Redesigning a Small Helical Binder for a Bacterial Response Regulator

The target is a DNA-binding NtrC family response regulator from Edaphobacter lichenicola; the sequence shown may be one domain of it.

Target sequence: MENPFETQPSIFVVDDEEEIAKMFAVVLQMNLFNAVPYFDPLAALEAAKISPPDYLLTDVMMPGLNGVELAMAVRAIAPECKMLIFSGQDSSGTMTKIANEQGYDFTLVLKPIHPTKMVELIRGL
Starting binder: MTEEEKEKILAFIDILWKFLYFDPKKIPDPEKREKKRKIVRKILDLYASNPEEFMRAFEEFLRELRR

The predicted pose of the binder on its target:
Amino acid sequence: MENPFETQPSIFVVDDEEEIAKMFAVVLQMNLFNAVPYFDPLAALEAAKISPPDYLLTDVMMPGLNGVELAMAVRAIAPECKMLIFSGQDSSGTMTKIANEQGYDFTLVLKPIHPTKMVELIRGL
Amino acid sequence: MTEEEKEKILAFIDILWKFLYFDPKKIPDPEKREKKRKIVRKILDLYASNPEEFMRAFEEFLRELRR
């Protein structure tokens, strides 16, 4: 049994739209998560190598490293990390399909999503 | 933090989210969305610098809007 007074679960919230990552992080912090926003997926990946998160919440369409690629890289260093991938109506479904064909089971969530609903989805993982 | 304080912060976030995504004309306008994004980002930065002081000022602003 985990001690309820120990550490809060760690979550990385990754979105190159800074305001989205920040809003989600605030709401997650209000819901007893140790949430850290990242605006650059490469910075999130480097941080995960140092201290792997318990959860990863990431947008798909980002410059440099997309959210599916980030999720795969983090899964390799944190196999127990639970993940939500946020997607618009663009090519995000195709990227998730390719990942699923490789054996990944990432949860895809359509944007826009209200931060309160996002907390509900995380708790269901 | 008290339940009342949590409710106020969540109401603040709800207002920002609705401002960012509300479009009564339902016509995409990337320039208008970018302007809204910059406003929300600045507001969140002000909140982060001193959350308690910001929330008191924000509540006063909301009360003035209701008059």

Nothing here was measured: the structures are computed, and every verdict on binding rests on how good the predicted interface looks.

Q: The starting design is the first reference. Round 1 makes R33K/Y47L, both on the binder's helix 2. R33 forms a salt bridge with the target's E17, and Y47 packs against the target's V26. Does the pair help?

A: The double mutant is expected to be a weaker binder, so the starting design stays the reference. K33 has no steady contact with the target, while L47 still rests on V26. Lysine keeps the positive charge, so charge alone does not seem enough to hold E17 from here.

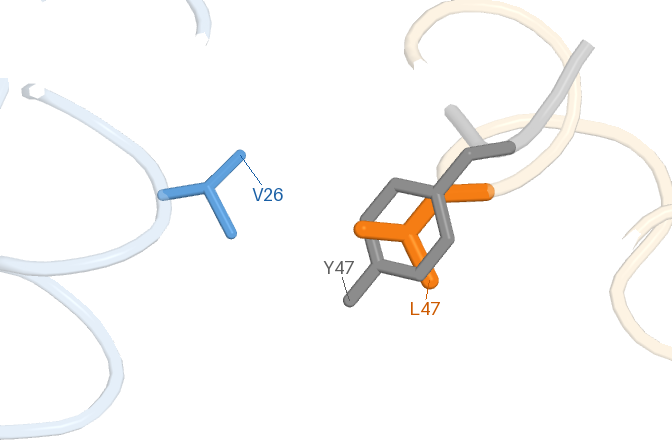
Y47L in close-up, with the old side chain in gray, the new one in orange and the target's V26 in blue. In every panel, a dashed line is a polar contact in that particular model; the discussion ignores those that don't recur across predictions.

Q: Round 2 tries I9R/V40I/D45Q. On helix 1, I9 packs against the target's M30. On helix 2, V40 covers E19 and M23, and D45 forms a salt bridge with K22. What happens when all three change?

A: Predicted binding is far weaker, and the reference is unchanged. The model settles on no clear placement for the new side chains, so their contacts can't be read. One likely cost is at 45, where neutral glutamine cannot pair with the charge of K22, but the three mutations are not separated.

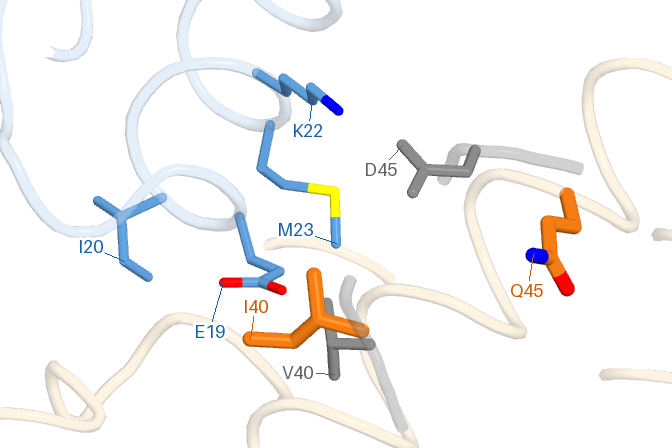
V40I and D45Q, shown with the target's E19, I20, K22 and M23.

Q: Round 3 is L10Q/L16A, both on helix 1. L10 packs against the target's V27, and L16 only grazes M23. Can the helix spare these two leucines?

A: The pair comes out far behind in the prediction, and the reference stays. Q10 now lies against M30 instead of V27, and A16 still only grazes M23. Elsewhere, R33 loses its salt bridge with E17 and W17 leaves P112. A polar side chain at 10 probably suits this greasy surface poorly, though A16 may share the blame.

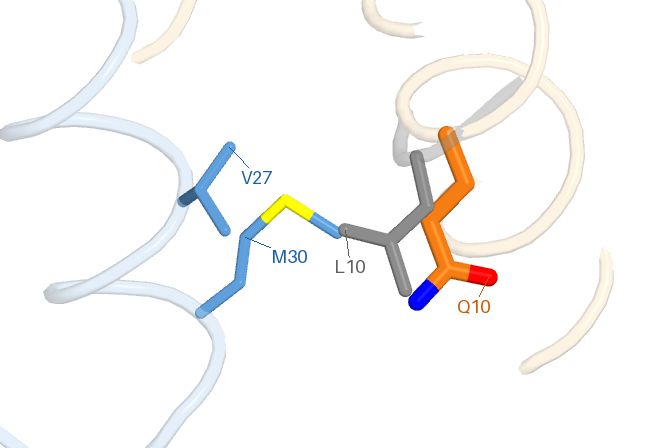
L10Q, shown with the target's V27 and M30.

Q: Round 4 makes R33Y/L62I. R33, on helix 2, holds its salt bridge with the target's E17; L62, on helix 3, has no steady contact. Is giving up that salt bridge costly?

A: The predicted effect is positive, and R33Y/L62I becomes the reference. Neither new side chain steadily touches the target. Instead, L16 and W17 now pack on M23 and L20 on E19, while L10 loses V27 and I13 loses V26. The contacts do not explain why these two mutations would bring that about.

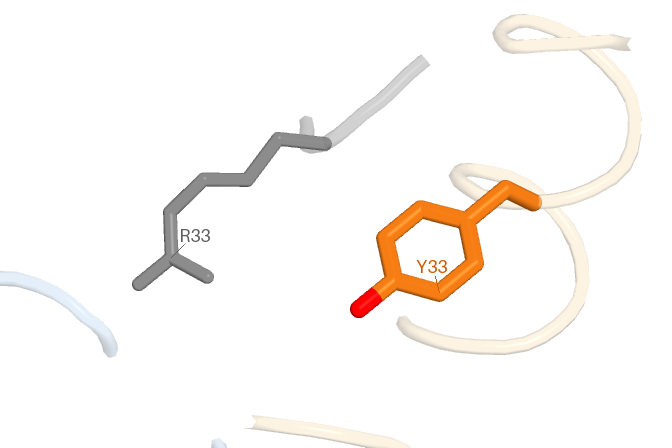
R33Y, with the old binder laid onto the new pose; no target residue is close enough to be drawn.

Q: Round 5 adds I13Y/R37Y/R41K. I13, on helix 1, packs against the target's M23, V27 and P115. On helix 2, R37 forms salt bridges with E17 and E19, and R41 does so with E18 and E19. How does the trio fare?

A: It is expected to be a much weaker binder, so the reference holds. No trustworthy placement emerges for the new residues. Y37 removes a positive charge facing acidic residues, which may be part of the cost, but the trio cannot be untangled.

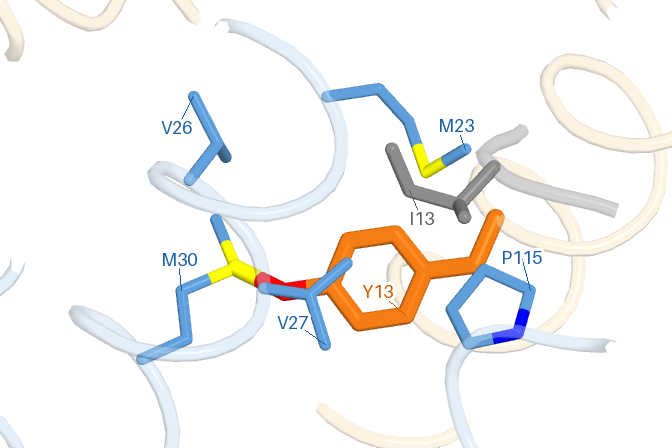
I13Y, shown with the target's M23, V26, V27, M30 and P115.

Q: Round 6 is a single mutation, Y21L, on helix 1. Y21 packs against the target's I20 and P112. Would a smaller, nonpolar side chain do better?

A: Yes, according to the prediction: Y21L comes out ahead and joins the reference. L21 keeps P112 but lets go of I20, so the gain does not come from more contacts. Leucine's fully nonpolar side chain may simply suit the spot beside P112 better.

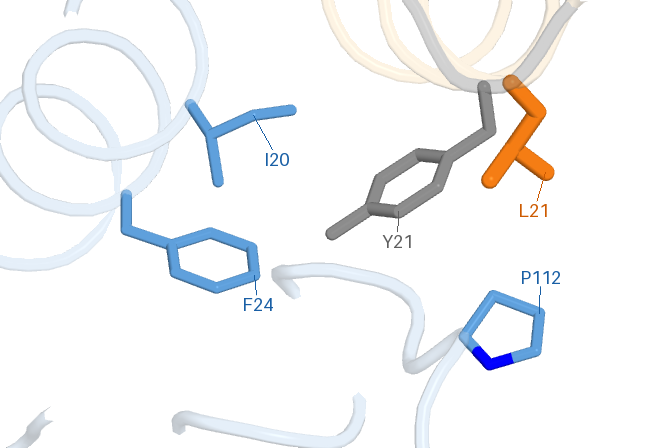
Y21L, shown with the target's I20, F24 and P112.

Q: Round 7 changes only L20H. This helix 1 leucine sits against the target's E19, I20 and M23. Can histidine take its place?

A: Predicted binding is far weaker, and the reference keeps L20. The model no longer gives H20 a clear position. With nothing else changed, the loss belongs to this mutation; histidine is more polar than leucine and probably a poor partner for I20 and M23.

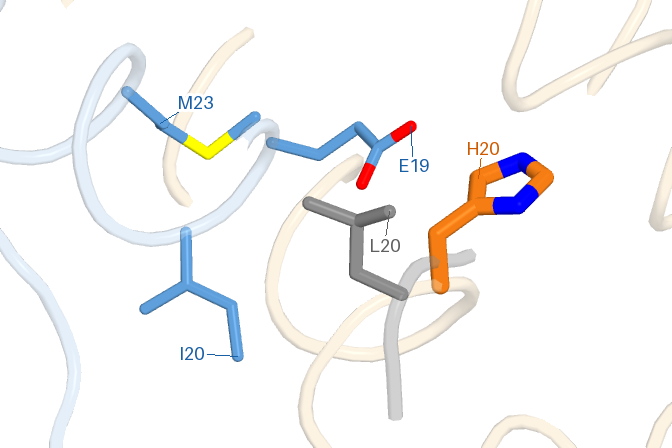
L20H, shown with the target's E19, I20 and M23.

Q: Round 8 combines L16F/L20A/D45N. L16 packs on the target's M23, L20 on E19, I20 and M23, and D45 pairs with K22 through a salt bridge. What does the combination do?

A: The predicted effect is strongly negative, and the reference stands. None of the three replacements gets a reliable placement. Alanine is probably too small to fill the space of L20, but F16 and N45 could be just as much to blame.

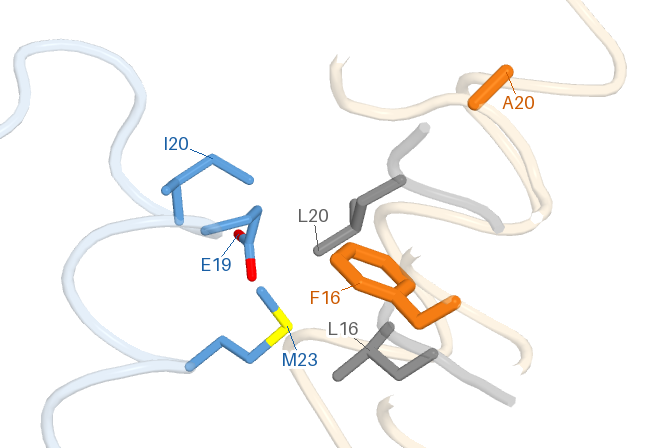
L16F and L20A, shown with the target's E19, I20 and M23.

Q: Round 9 makes L21D/K38A. L21 packs against the target's P112, and K38, on helix 2, only brushes E19. What if position 21 carries a charge?

A: The double mutant falls far behind in the prediction, so L21 and K38 remain in the reference. Neither D21 nor A38 has a steady contact, and W17 also loses P112. A negative charge is likely a bad match for nonpolar P112, though K38A was changed alongside it.

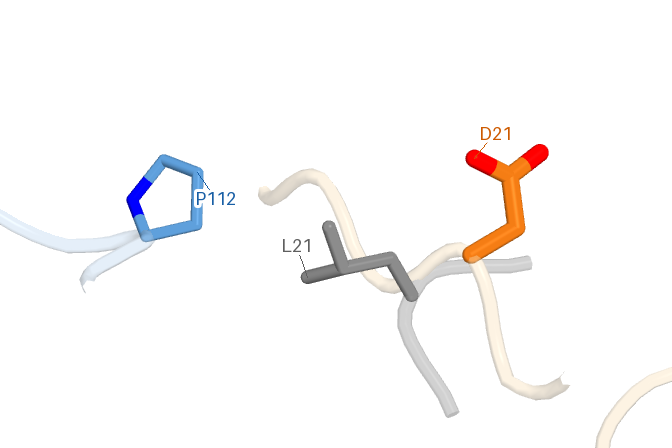
L21D, shown with the target's P112.

Q: Round 10 tests L10I/L20F on helix 1. L10 now packs on the target's M30, and L20 on E19, I20 and M23. Do these nonpolar swaps hold the surface?

A: They are expected to reduce affinity sharply, and the reference does not move. I10 keeps M30 and even adds T116, but F20 has no steady contact at all, and L21 loses P112. Phenylalanine may be too bulky for position 20, which makes it the likelier culprit, though not a proven one.

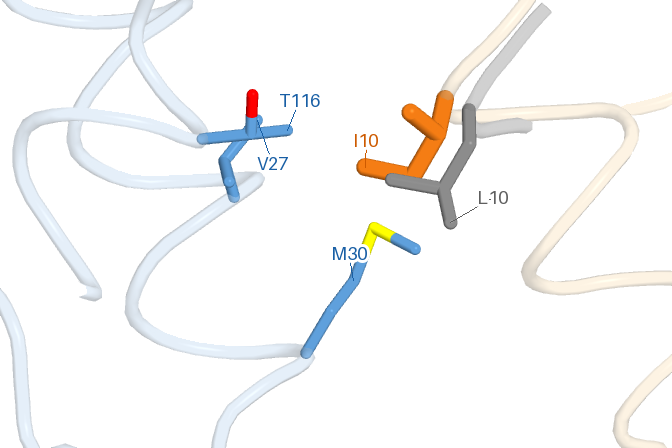
L10I, shown with the target's V27, M30 and T116.

Q: Round 11 makes K6L/I13M/L20I, all on helix 1. K6 barely reaches the target's M30, I13 packs on M23, V27 and P115, and L20 covers E19, I20 and M23. Is a change of nonpolar shape tolerated?

A: Predicted binding is much weaker, and the reference stays put. L6 touches nothing steadily, M13 trades M23 for T116, and I20 merely skims E19. W17 also loses M23 and its hydrogen bond to the backbone of I113. Isoleucine's different branching may fit badly at 20, but the trio shares the result.

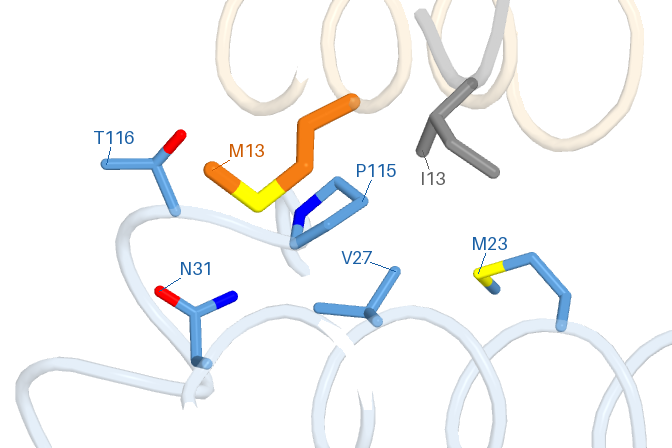
I13M, shown with the target's M23, V27, N31, P115 and T116.

Q: Round 12 tries W17F/R37K/A48K. W17 packs on the target's M23, P112, I113, H114 and P115 and hydrogen-bonds to the backbone of I113. R37 has salt bridges with E17 and E19, and A48 just grazes Q29. Is the tryptophan essential?

A: Predicted binding is about the same, so the reference is kept. F17 retains every packing partner but not the hydrogen bond, K37 keeps only its packing on E19, and K48 now packs on Q29. A large aromatic ring may be what matters most at 17.

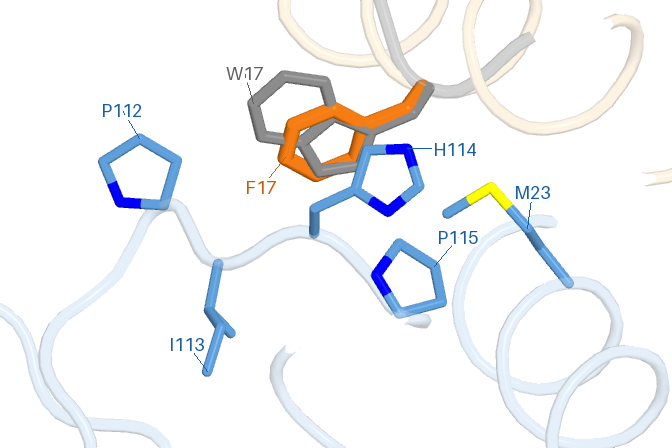
W17F, shown with the target's M23, P112, I113, H114 and P115.

Q: Round 13 is D45H alone. D45 packs on the target's K22 and forms a salt bridge with it. Can histidine stand in?

A: It is expected to be a far weaker binder, and D45 stays in the reference. H45 barely touches K22, and the salt bridge is gone. Histidine has no negative charge to offer the lysine, which probably explains much of the loss.

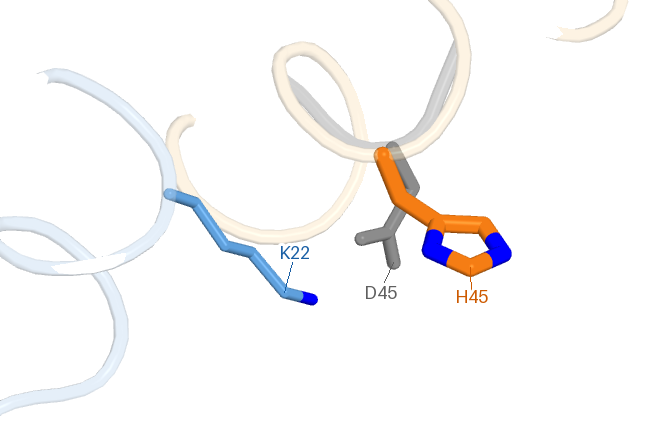
D45H, shown with the target's K22.

Q: Round 14 is W17L alone. The tryptophan packs on the target's M23, P112, I113, H114 and P115, with a hydrogen bond to the backbone of I113. Is a plain nonpolar side chain enough?

A: The prediction puts it far behind, and the reference keeps W17. L17 holds on to M23 only. Leucine is smaller and has no ring, so it likely cannot cover the stretch from P112 to P115.

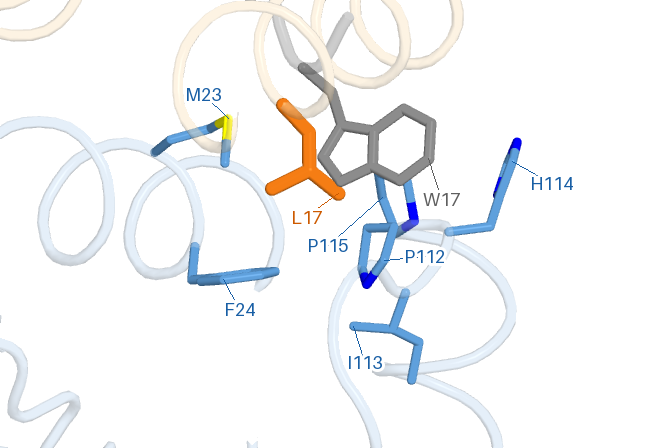
W17L, shown with the target's M23, F24, P112, I113, H114 and P115.

Q: Round 15 makes K6R/W17F/R37K. K6 barely touches the target's M30, W17 has the broad contacts just described, and R37 bridges to E17 and E19. What does K6R bring to the W17F/R37K pair?

A: The trio is expected to enhance affinity and becomes the reference. R6 hydrogen-bonds to the backbone of M30 and to N31, F17 keeps the packing, and K37 still rests on E19. Since the same pair with A48K changed little, R6 is the likely helper, unless A48K was masking a gain.

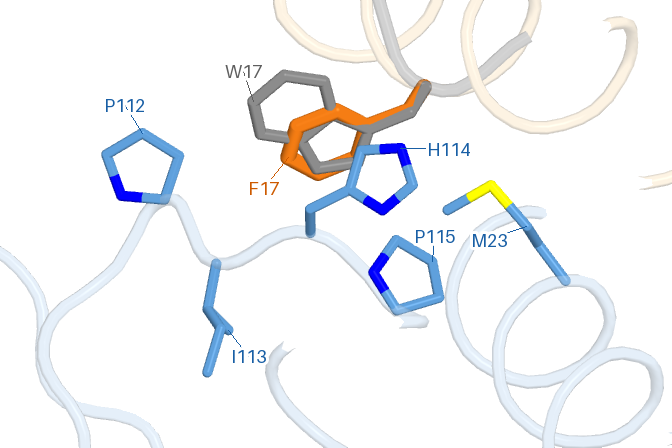
W17F in the round 15 design, shown with the target's M23, P112, I113, H114 and P115.

Q: Round 16 makes F17M/Y47K. F17 packs on the target's M23, P112, I113, H114 and P115, and Y47, on helix 2, on V26, Q29 and M30. Can both aromatic rings go?

A: Predicted binding drops by a wide margin, and the reference is unchanged. The model finds no dependable placement for M17 or K47. Losing the rings is a plausible cause, but the round cannot say which one matters more.

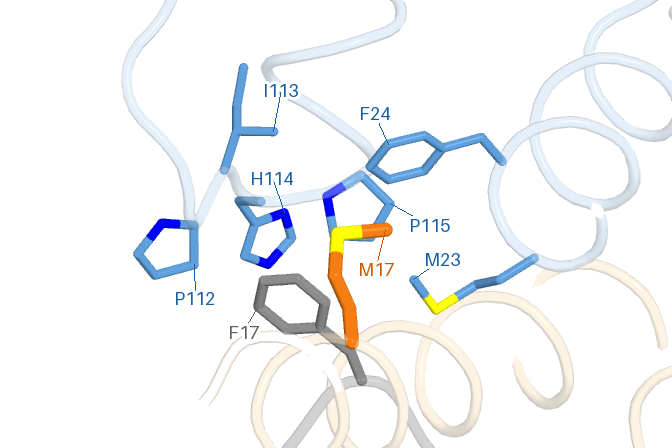
F17M, shown with the target's M23, F24, P112, I113, H114 and P115.

Q: Round 17 is I27V, in a loop of the binder. I27 has no steady contact with the target. Does trimming it matter?

A: Hardly: predicted binding is essentially unchanged, and the reference keeps I27. V27 does not touch the target either, which fits so small a change away from the interface.

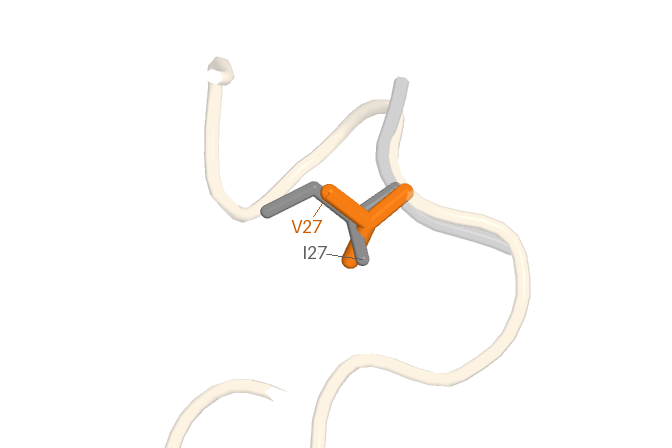
I27V; no target residue is close enough to be drawn.

Q: Round 18 makes V40S/K42E/P51L. V40 packs on the target's E19, while K42, on helix 2, and P51, on helix 3, touch nothing steadily. Is there slack here?

A: The trio comes out level with the reference, which is not replaced. S40 barely touches E19, E42 and L51 make no steady contact, and F17 loses P112. Position 40 may sit where little packing is at stake.

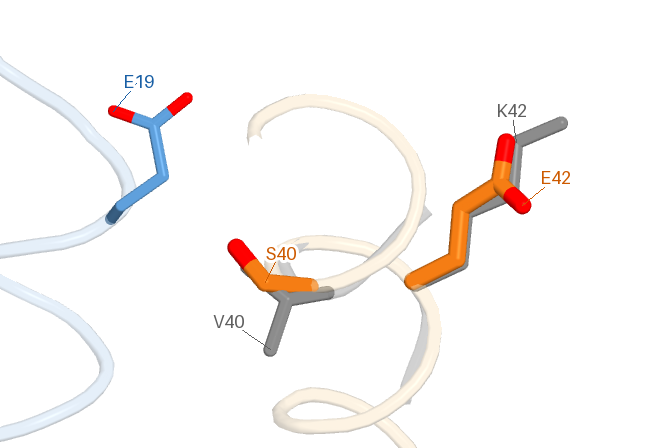
V40S and K42E, shown with the target's E19.

The best design overall is the reference set in round 15, which carries K6R/W17F/Y21L/R33Y/R37K/L62I. It is predicted to bind far more strongly than the starting design.

Final binder: MTEEEREKILAFIDILFKFLLFDPKKIPDPEKYEKKKKIVRKILDLYASNPEEFMRAFEEFIRELRR

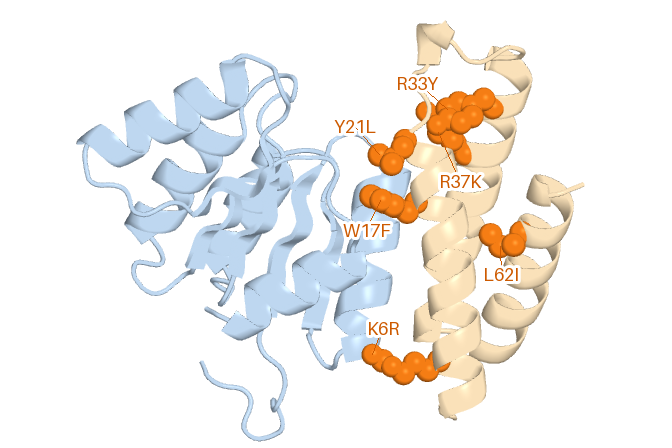
The whole final complex, with the target in pale blue, the binder in pale orange and the side chains that differ from the start as orange spheres.

Q: What does this target want from a binder?

A: The predictions favor a helix 1 that lays nonpolar side chains along the target's M23, V27, M30 and P112. Leucine at 20 is the firmest choice: histidine alone fails there, and alanine, phenylalanine and isoleucine all sit in losing combinations. Position 17 favors a large aromatic, tryptophan or phenylalanine; leucine alone fails, and methionine fails in company. Leucine is preferred over tyrosine at 21, and aspartate looks unwise. Isoleucine at 13 and leucine at 10 are best kept, though their replacements were never tested alone. Arginine at 6 probably helps by reaching M30 and N31.

On helix 2, charge should answer charge. Aspartate at 45 faces K22, and histidine alone costs a great deal; asparagine and glutamine appear only in losing groups. Positive side chains at 37 and 41 suit the target's E17, E18 and E19, and lysine is tolerated at 37. The salt bridge from R33 to E17 seems dispensable, since R33Y is part of a winning pair. The main things to avoid are polar or ill-fitting side chains at 20, a small or ringless one at 17, and the loss of the negative charge at 45.